Designing a minibinder against a YgiT-type zinc finger protein

The target is a YgiT-type zinc finger protein from Paenibacillus, or possibly one domain of it.

Target sequence: MTLRTRCLCGSQAQLQYKNERGRIRDKVVRIRNVPVIYCEDCQESFMTGLVSLSFAERVKRAVELGVNELEF

The site on the target spans a cysteine-rich corner (C7, L8, C9, C39, C42), the stretch from D41 to T48, a helix running from G49 through K60, and nearby R23, I24 and R25. The binder is a helical protein of 94 residues.

Starting binder: DKFSIKEFIEAIEEIVKEFAQEVRQQGLSKSIIAAFFEGLQQLVKSAILFLKREARRKKKDGDPDYLQYRKAISAIRELYQRFIDLIFIILENQ

A model of the two together, with the target as the first chain:
């Protein structure tokens, strides 16, 4: 899916894939290739609501598997 | 004058109240959780953009207060991560 969305600043934002860290209690896990929306004008990225939910689910899965890193 | 930590916290509280009300009315669902994160992300992004603008202005003026704006940005990013942690706990208990 080609994702073009608007930043709050009004500019077009772009899909990027970034490694993100999730923290659960004392554990830090890395989730690879999380799809985030990057606005070049703001130089800020963010997860959409659906991606944030999926990210939380992947962090939960990584903890269940006992690994420190998992693909999104 | 433009950004208030009190107003930011009040906006967070309103989003949390809306989430809790939706869950009571409809039960917990992926769509309700996604809507909750979408509201939080919009608020967090707006706050960060404002603080970045203020930090840049303070830095150009040679005002060392720009460092406090950068610290606030970091705190707001950490707060968002805590809401992700909260949702993990909720999902773990289902």
């Amino acid at each position: 899916m080609t994702l073009r969305t608007r930043c709050l600043c009004g500019s077009q934002a772009q899909l990027q894939y970034k490694n993100e860290r999730g923290r659960i209690r004392d554990k830090v896990v890395r989730i690879r290739n999380v799809p985030v929306i990057y606005c070049e004008d703001c130089q800020e990225s963010f997860m959409t609501g659906l991606v944030s939910l999926s990210f939380a689910e992947r962090v939960k899965r990584a903890v269940e598997l006992g690994v420190n890193e998992l693909e999104f | 004058d433009k950004f208030s930590i009190k107003e930011f916290i009040e906006a967070i509280e309103e989003i949390v109240k809306e989430f809790a009300q939706e869950v009571r009315q409809q039960g917990l669902s992926k769509s309700i959780i996604a809507a909750f994160f979408e509201g939080l992300q919009q608020l967090v992004k707006s706050a960060i953009l404002f603080l970045k603008r203020e930090a840049r202005r303070k830095k150009k003026d040679g005002d060392p207060d720009y460092l406090q704006y950068r610290k606030a940005i970091s705190a707001i990013r950490e707060l968002y991560q805590r809401f992700i942690d909260l949702i993990f706990i909720i999902l773990e208990n289902q």

Every complex described here is a model, and every binding outcome is a prediction, not a measurement. Each candidate is made from the incumbent, the best design so far, and compared with it. Mutations always refer to the binder.

1. The starting design has no reliable placement on the target, so its contacts are unknown. Do A34→I, Y80→F, D85→Y and E92→K make it a weaker or stronger partner? Weaker, the prediction suggests. The candidate has no reliable placement either, leaving no contacts to explain the result.

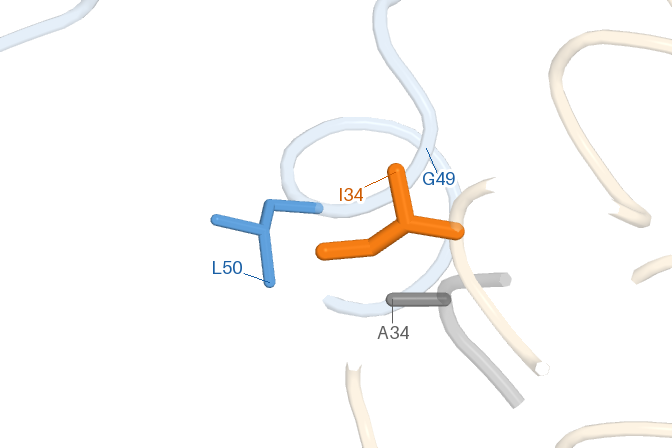
Binder mutation A34→I near target G49 and L50, with the old side chain gray, the new one orange and target residues blue. In every panel, a dashed line is a polar contact in that particular model; the text counts only contacts that most of the models share.

2. Still without contacts to go on, is a candidate with K30→Y, I33→A, F37→N and Q41→L, all in helix 2, worth pursuing? No, it is predicted to bind worse. Its position is just as uncertain, and the starting design stays.

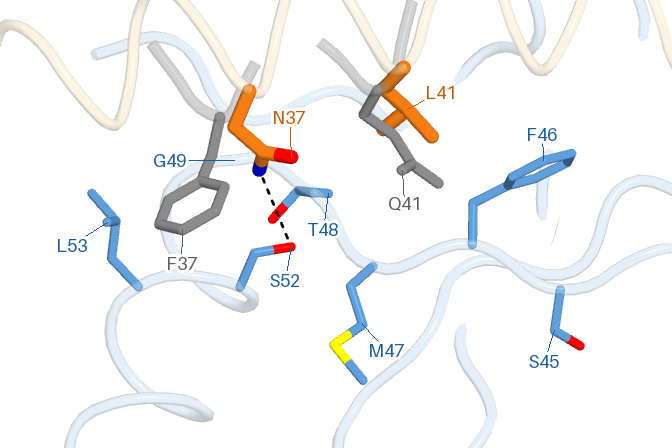
Binder mutations F37→N and Q41→L near target S45 through G49, S52 and L53.

3. K45→F in helix 2 and F88→Y in helix 3 also replace residues with no known contacts. Does this candidate hold the target more tightly? In the model, yes, and it becomes the incumbent. A defined complex emerges, with F45 against target C7, L8, C42, E44 and F46, and Y88 against target I24, A56 and V59. The two rings plausibly anchor separate, largely nonpolar patches, though their contributions cannot be told apart.

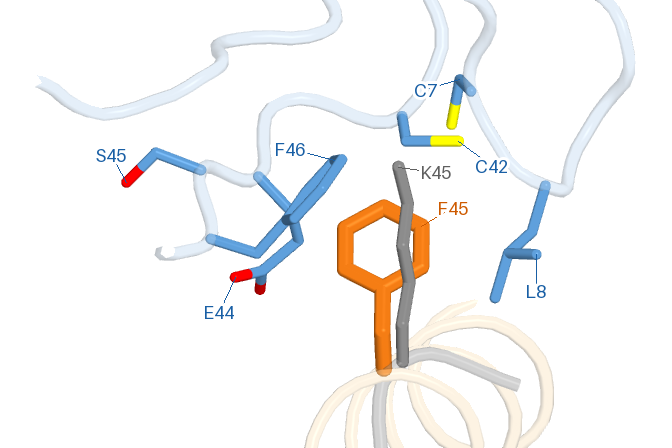
Binder mutation K45→F near target C7, L8, C42, E44, S45 and F46.

4. Binder Q41 rests on target F46, and F45 sits in the patch just described. What is the expected effect of Q41→N with F45→Y? A large gain in predicted binding, so both are kept. N41 hydrogen-bonds to target S52 and to the backbone of target M47 and T48, while Y45 touches only target L8 and F46. The shorter amide seems well placed to meet exposed backbone groups and is the likelier source of the gain, though it is not tested alone.

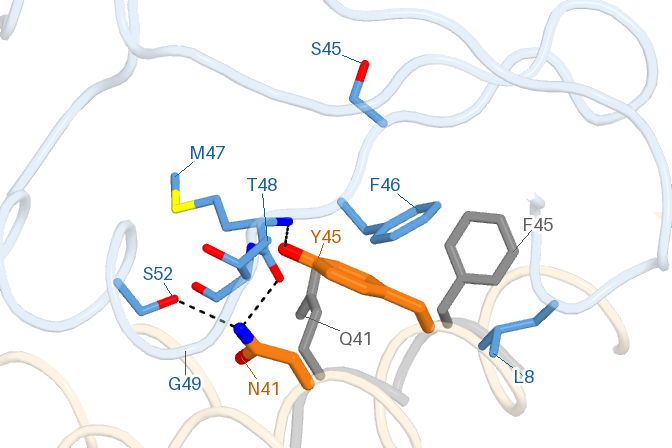
Binder mutations F45→Y and Q41→N near target L8, S45 through G49, and S52.

5. Binder F37 lies against target G49, S52 and L53, Y45 touches target L8 and F46, and Y80 hydrogen-bonds to target S52. Are F37→M, Y45→F and Y80→L good or bad for binding? Bad, by prediction, and the incumbent stands. F45 recovers its broader contacts, but M37 misses target L53 and L80 makes no lasting contact. Binder N41 also loses its bond to target T48. The missing hydrogen bonds may outweigh the added packing.

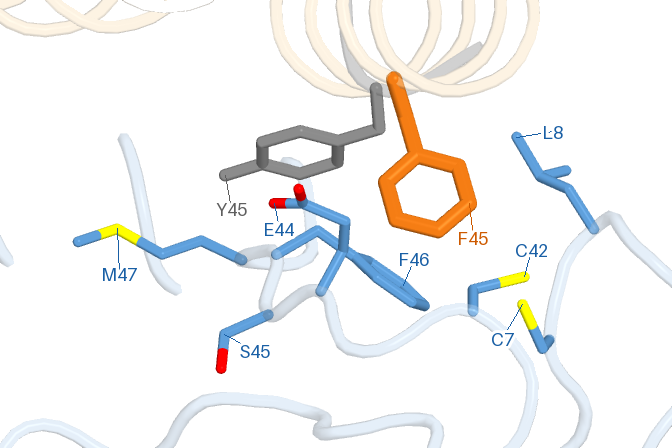
Binder mutation Y45→F near target C7, L8, C42 and E44 through M47.

6. Binder K30 touches target L53 and forms a salt bridge with target E57, and F37 covers target G49, S52 and L53. Binder E38 and R56 hydrogen-bond to the backbone of target G49 and C42, respectively. Do K30→I, F37→I, E38→K and R56→E make a weaker or stronger partner? Far weaker, according to the model, which no longer finds a dependable complex. Removing one charge and reversing two probably disrupts polar contacts along helix 2.

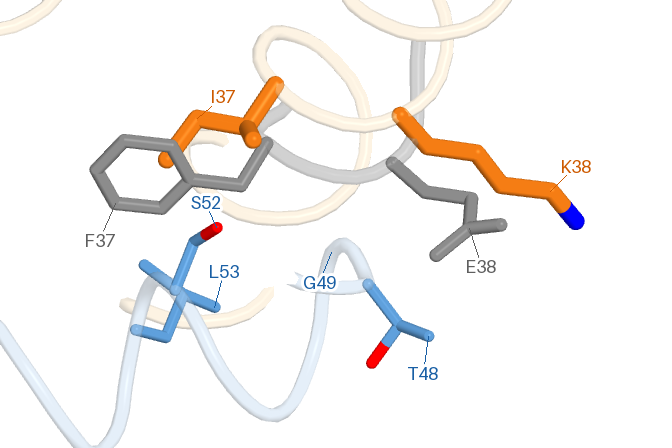
Binder mutations F37→I and E38→K near target T48, G49, S52 and L53.

7. Binder N41 bonds to target M47, T48 and S52, and Y45 touches target L8 and F46. Is N41→T with Y45→F worth pursuing? No, predicted binding is much worse and the placement becomes uncertain. F45 has already appeared in well-defined complexes, so suspicion falls on threonine, whose short, branched side chain probably cannot reproduce the amide's hydrogen bonds.

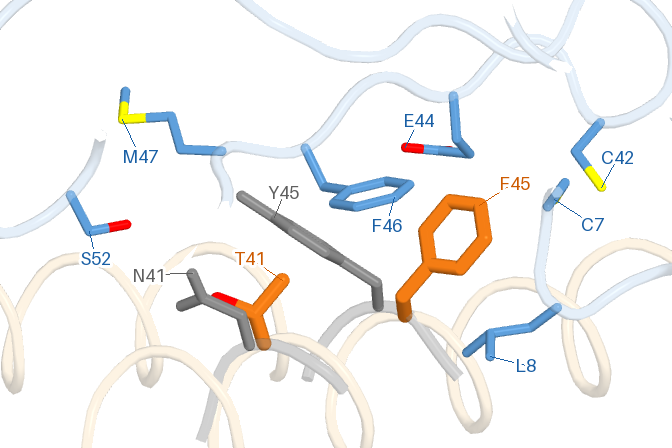
Binder mutations Y45→F and N41→T near target C7, L8, C42, E44, F46, M47 and S52.

8. Binder L49 leans on target C42 and E44, and E92 forms a salt bridge with target R25. Do L49→T and E92→D tighten the grip? They are predicted to, and both are carried forward. T49 keeps the same neighbors, D92 pairs with target K60, and binder Y88 regains target A56 and V59. Some contacts disappear, including backbone hydrogen bonds from binder N41 to target T48 and from binder K52 to target C42. The shorter side chains may let the helices settle better.

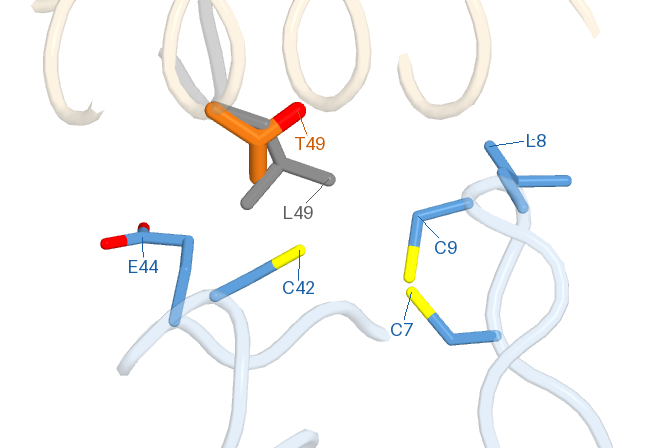
Binder mutation L49→T near target C7, L8, C9, C42 and E44.

9. Binder F37 still covers target G49, S52 and L53, while L86 has no regular partner on the target. What should we expect from F37→Q with L86→I? A steep fall in predicted binding, with no trustworthy complex. A polar amide probably suits the surface around target L53 poorly, although an effect of I86 on the binder's fold cannot be excluded.

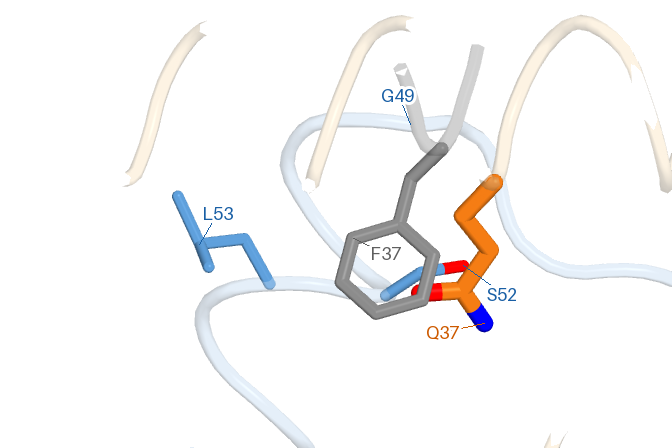
Binder mutation F37→Q near target G49, S52 and L53.

10. Binder E38 hydrogen-bonds to the backbone of target G49, and L91 makes no consistent contact. Are E38→D and L91→E good or bad? Bad for modeled binding, so neither is kept. D38 preserves the hydrogen bond, but E91 brings a negative charge close to target E57, and binder Y88 loses target V59. Repulsion is a likely cause.

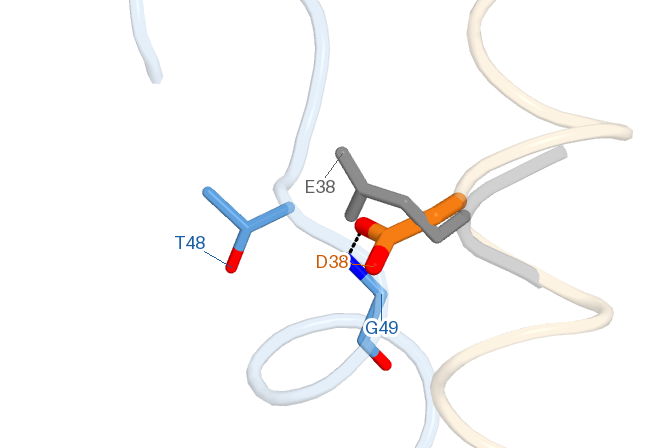
Binder mutation E38→D near target T48 and G49.

11. Binder A34 sits against target L50, one turn from E38 and its bond to target G49. Is the candidate with A34→W and E38→R a weaker or stronger partner? Much weaker in the prediction, with no settled position. Tryptophan may be too bulky here. Arginine, unlike a carboxylate, also cannot accept a hydrogen bond from the backbone at the start of the target's helix.

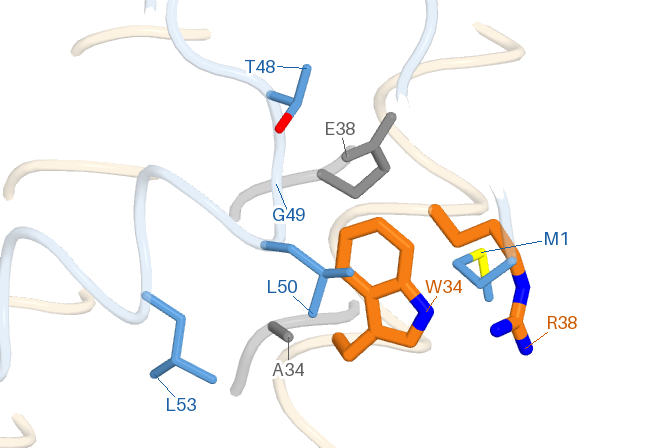
Binder mutations A34→W and E38→R near target M1, T48, G49, L50 and L53.

12. Binder N41 bonds to target M47 and S52, and Y45 now spans target C7, L8 and E44 through F46. Binder R56 grazes target C42 and Q43, while Q81 lies along target R23 and bonds to its backbone. Are N41→P, Y45→R, R56→H and Q81→N worth pursuing? No, predicted binding drops sharply and no clear complex remains. Proline removes the amide and tends to break helices, while arginine replaces a buried-looking ring with a charge; either could be enough.

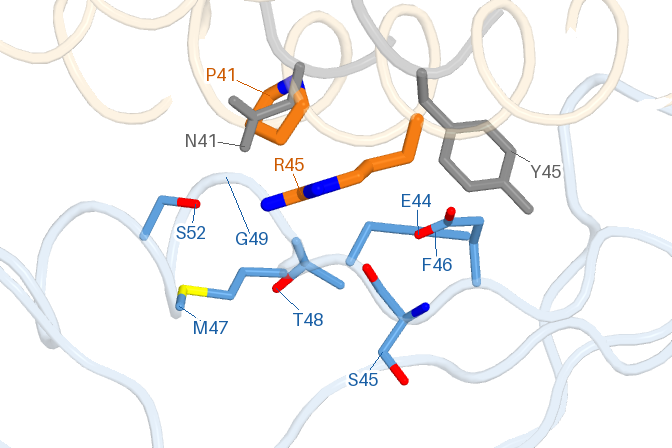
Binder mutations Y45→R and N41→P near target E44 through G49 and S52.

13. Binder T49 touches target C42 and E44, R53 just brushes target C42, and Q81 holds target R23. Do T49→N, R53→L and Q81→S give a tighter hold? No, the modeled grip is far looser. N49 keeps only target C42, and neither L53 nor S81 finds a lasting partner. Binder Q42 and Y45 lose target L8, and D92 loses its salt bridge. New backbone bonds from binder K52 and R56 apparently cannot make up for losses at both ends of the site.

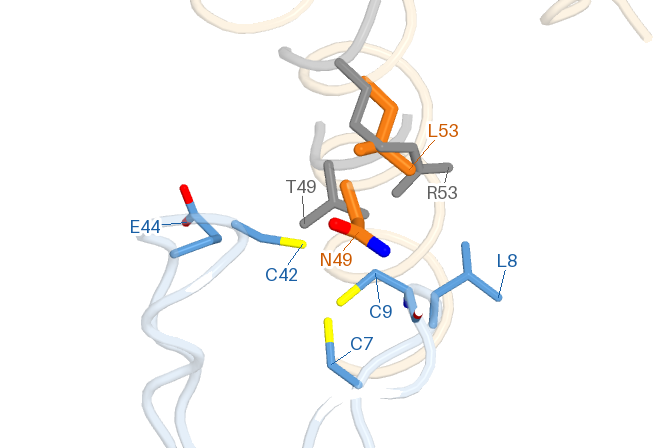
Binder mutations T49→N and R53→L near target C7, L8, C9, C42 and E44.

14. Binder F37 meets target G49, S52 and L53, Y45 spans target C7, L8 and E44 through F46, and R53 skims target C42. What is the expected effect of F37→M, Y45→F and R53→L together? Stronger predicted binding, making this the incumbent. M37 retains target S52 and L53, F45 trades target L8 for C39, and the new leucine covers target L8 and C9. Binder T49 also reaches target C7. Closer nonpolar packing around the cysteines may explain the gain. All three mutations appeared earlier in losing candidates, so a loss does not condemn each mutation in it.

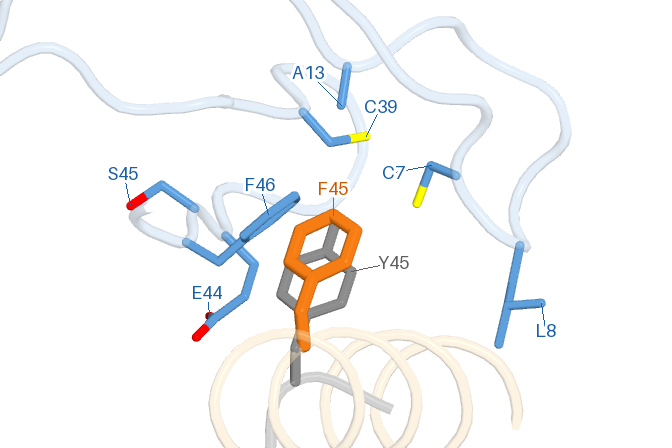
Binder mutation Y45→F near target C7, L8, A13, C39, E44, S45 and F46.

15. Binder E14, F36, L40 and Q94 have no persistent contact with the target. Are E14→R, F36→Y, L40→F and Q94→F good or bad for binding? Good, the model says, and all four are kept. The new residues make no persistent contact either, so the interface does not explain the gain.

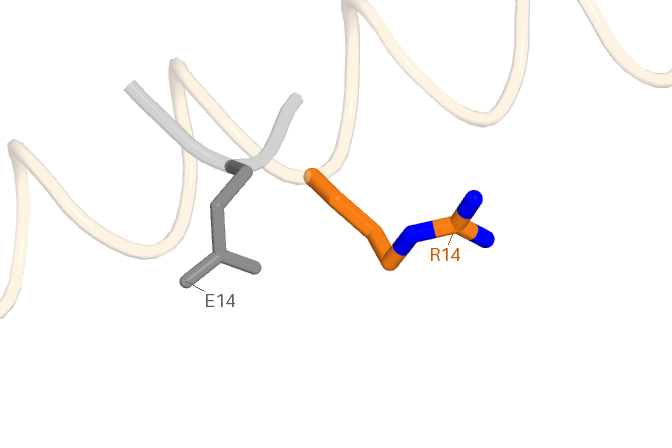
Binder mutation E14→R, with no target residue close enough to be drawn.

16. Binder S46 only grazes target L8, and Q68 makes no regular contact. Do S46→N and Q68→K make a weaker or stronger partner? Weaker, by prediction, and the incumbent stays. N46 still grazes target L8, K68 finds no partner, and binder A34 gains target G49. These small shifts offer no clear reason.

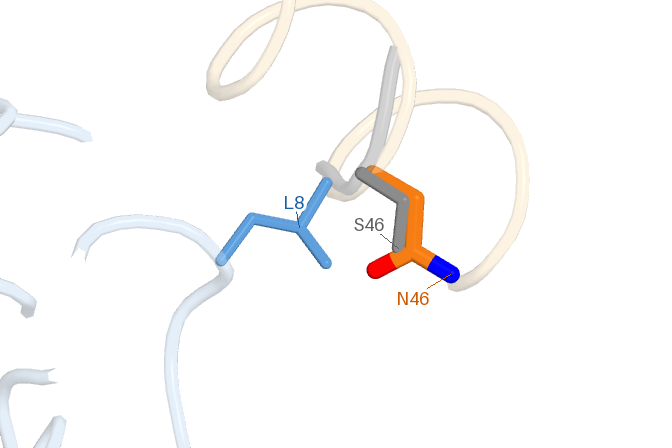
Binder mutation S46→N near target L8.

17. Binder F45 contacts target C7 and E44 through F46, and binder L53 covers target L8 and C9. Binder Y88 meets target I24, A56, V59 and K60, and L91 now touches target L53 and K60. Are F45→Q, L53→Y, Y88→R and L91→S worth pursuing? No, the candidate is predicted to bind far worse and has no reliable placement. Making both packing patches more polar at once probably removes the main anchors.

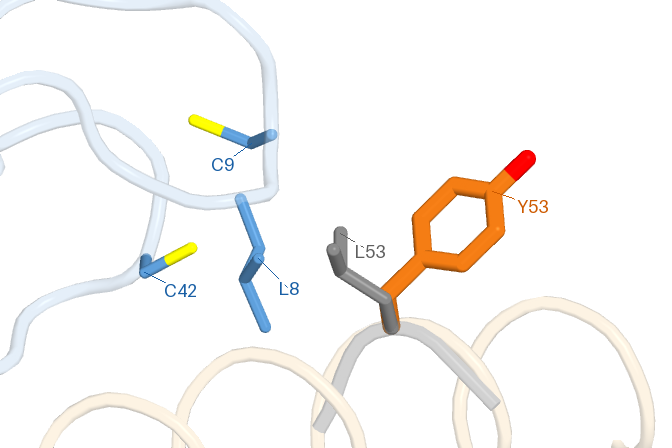
Binder mutation L53→Y near target L8, C9 and C42, with the candidate laid onto the earlier design's pose.

18. Binder Q42 rests on target F46, and S46 brushes target L8. Do Q42→I and S46→N strengthen the hold? No, the predicted grip loosens. Both new residues keep those neighbors, and binder A34 gains target G49, but binder N41 loses target F46. S46→N has now featured in two losses, perhaps because asparagine is unfavorable in a helix and adds no contact here to compensate.

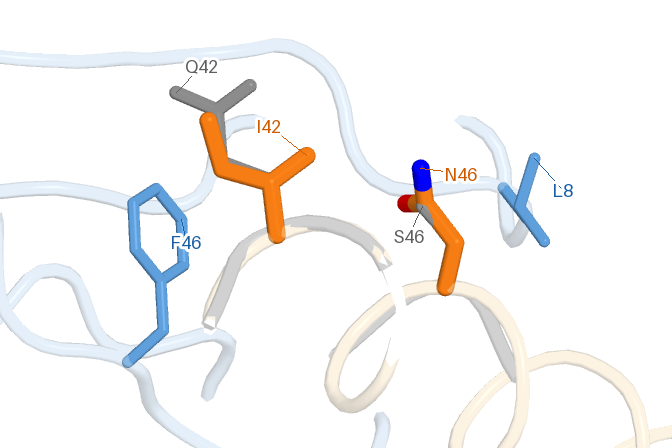
Binder mutations Q42→I and S46→N near target L8 and F46.

The best design overall is candidate 15. It has a confidently modeled interface and is predicted to bind far better than the start. It carries E14→R, F36→Y, F37→M, L40→F, Q41→N, K45→F, L49→T, R53→L, F88→Y, E92→D and Q94→F.

Final binder: DKFSIKEFIEAIERIVKEFAQEVRQQGLSKSIIAAYMEGFNQLVFSAITFLKLEARRKKKDGDPDYLQYRKAISAIRELYQRFIDLIYIILDNF

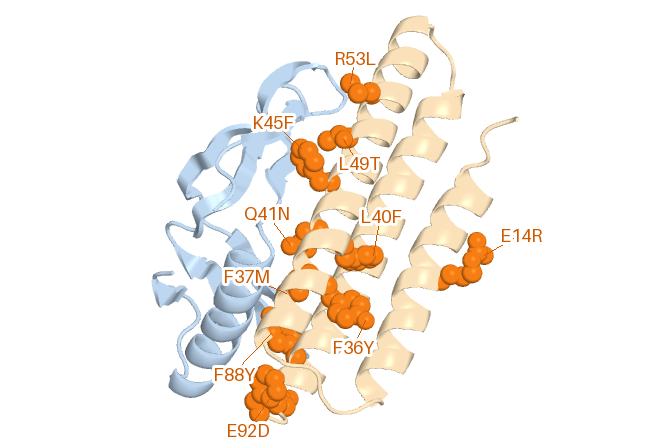
The final complex, with the target pale blue, the binder pale orange and side chains that differ from the start shown as orange spheres.

What does this target want from a binder? Since mutations always came in groups, preferences at single positions are inferences. On helix 2, the predictions favor an aromatic ring at 45 against target C7 and E44 through F46, with threonine at 49 and leucine at 53 covering the cysteine-rich corner. They favor asparagine at 41 to bond with the target's M47 backbone and S52, and glutamate at 38 for the target's G49 backbone. Against the target's helix, they favor a small residue at 34 and methionine or phenylalanine at 37.

On helix 3, the predictions favor tyrosine at 88 and leucine at 91 for packing on the target's helix, and glutamine at 81 to reach target R23. Complementary charges complete the modeled interface: binder K30 with target E57, binder K52 and R77 with target E44, and binder D92 with target R25 and K60.

The predictions argue against positive charge at binder position 38, negative charge at 91, threonine or proline at 41, asparagine at 46 or 49, and polar, nonaromatic replacements at 37, 45 and 88.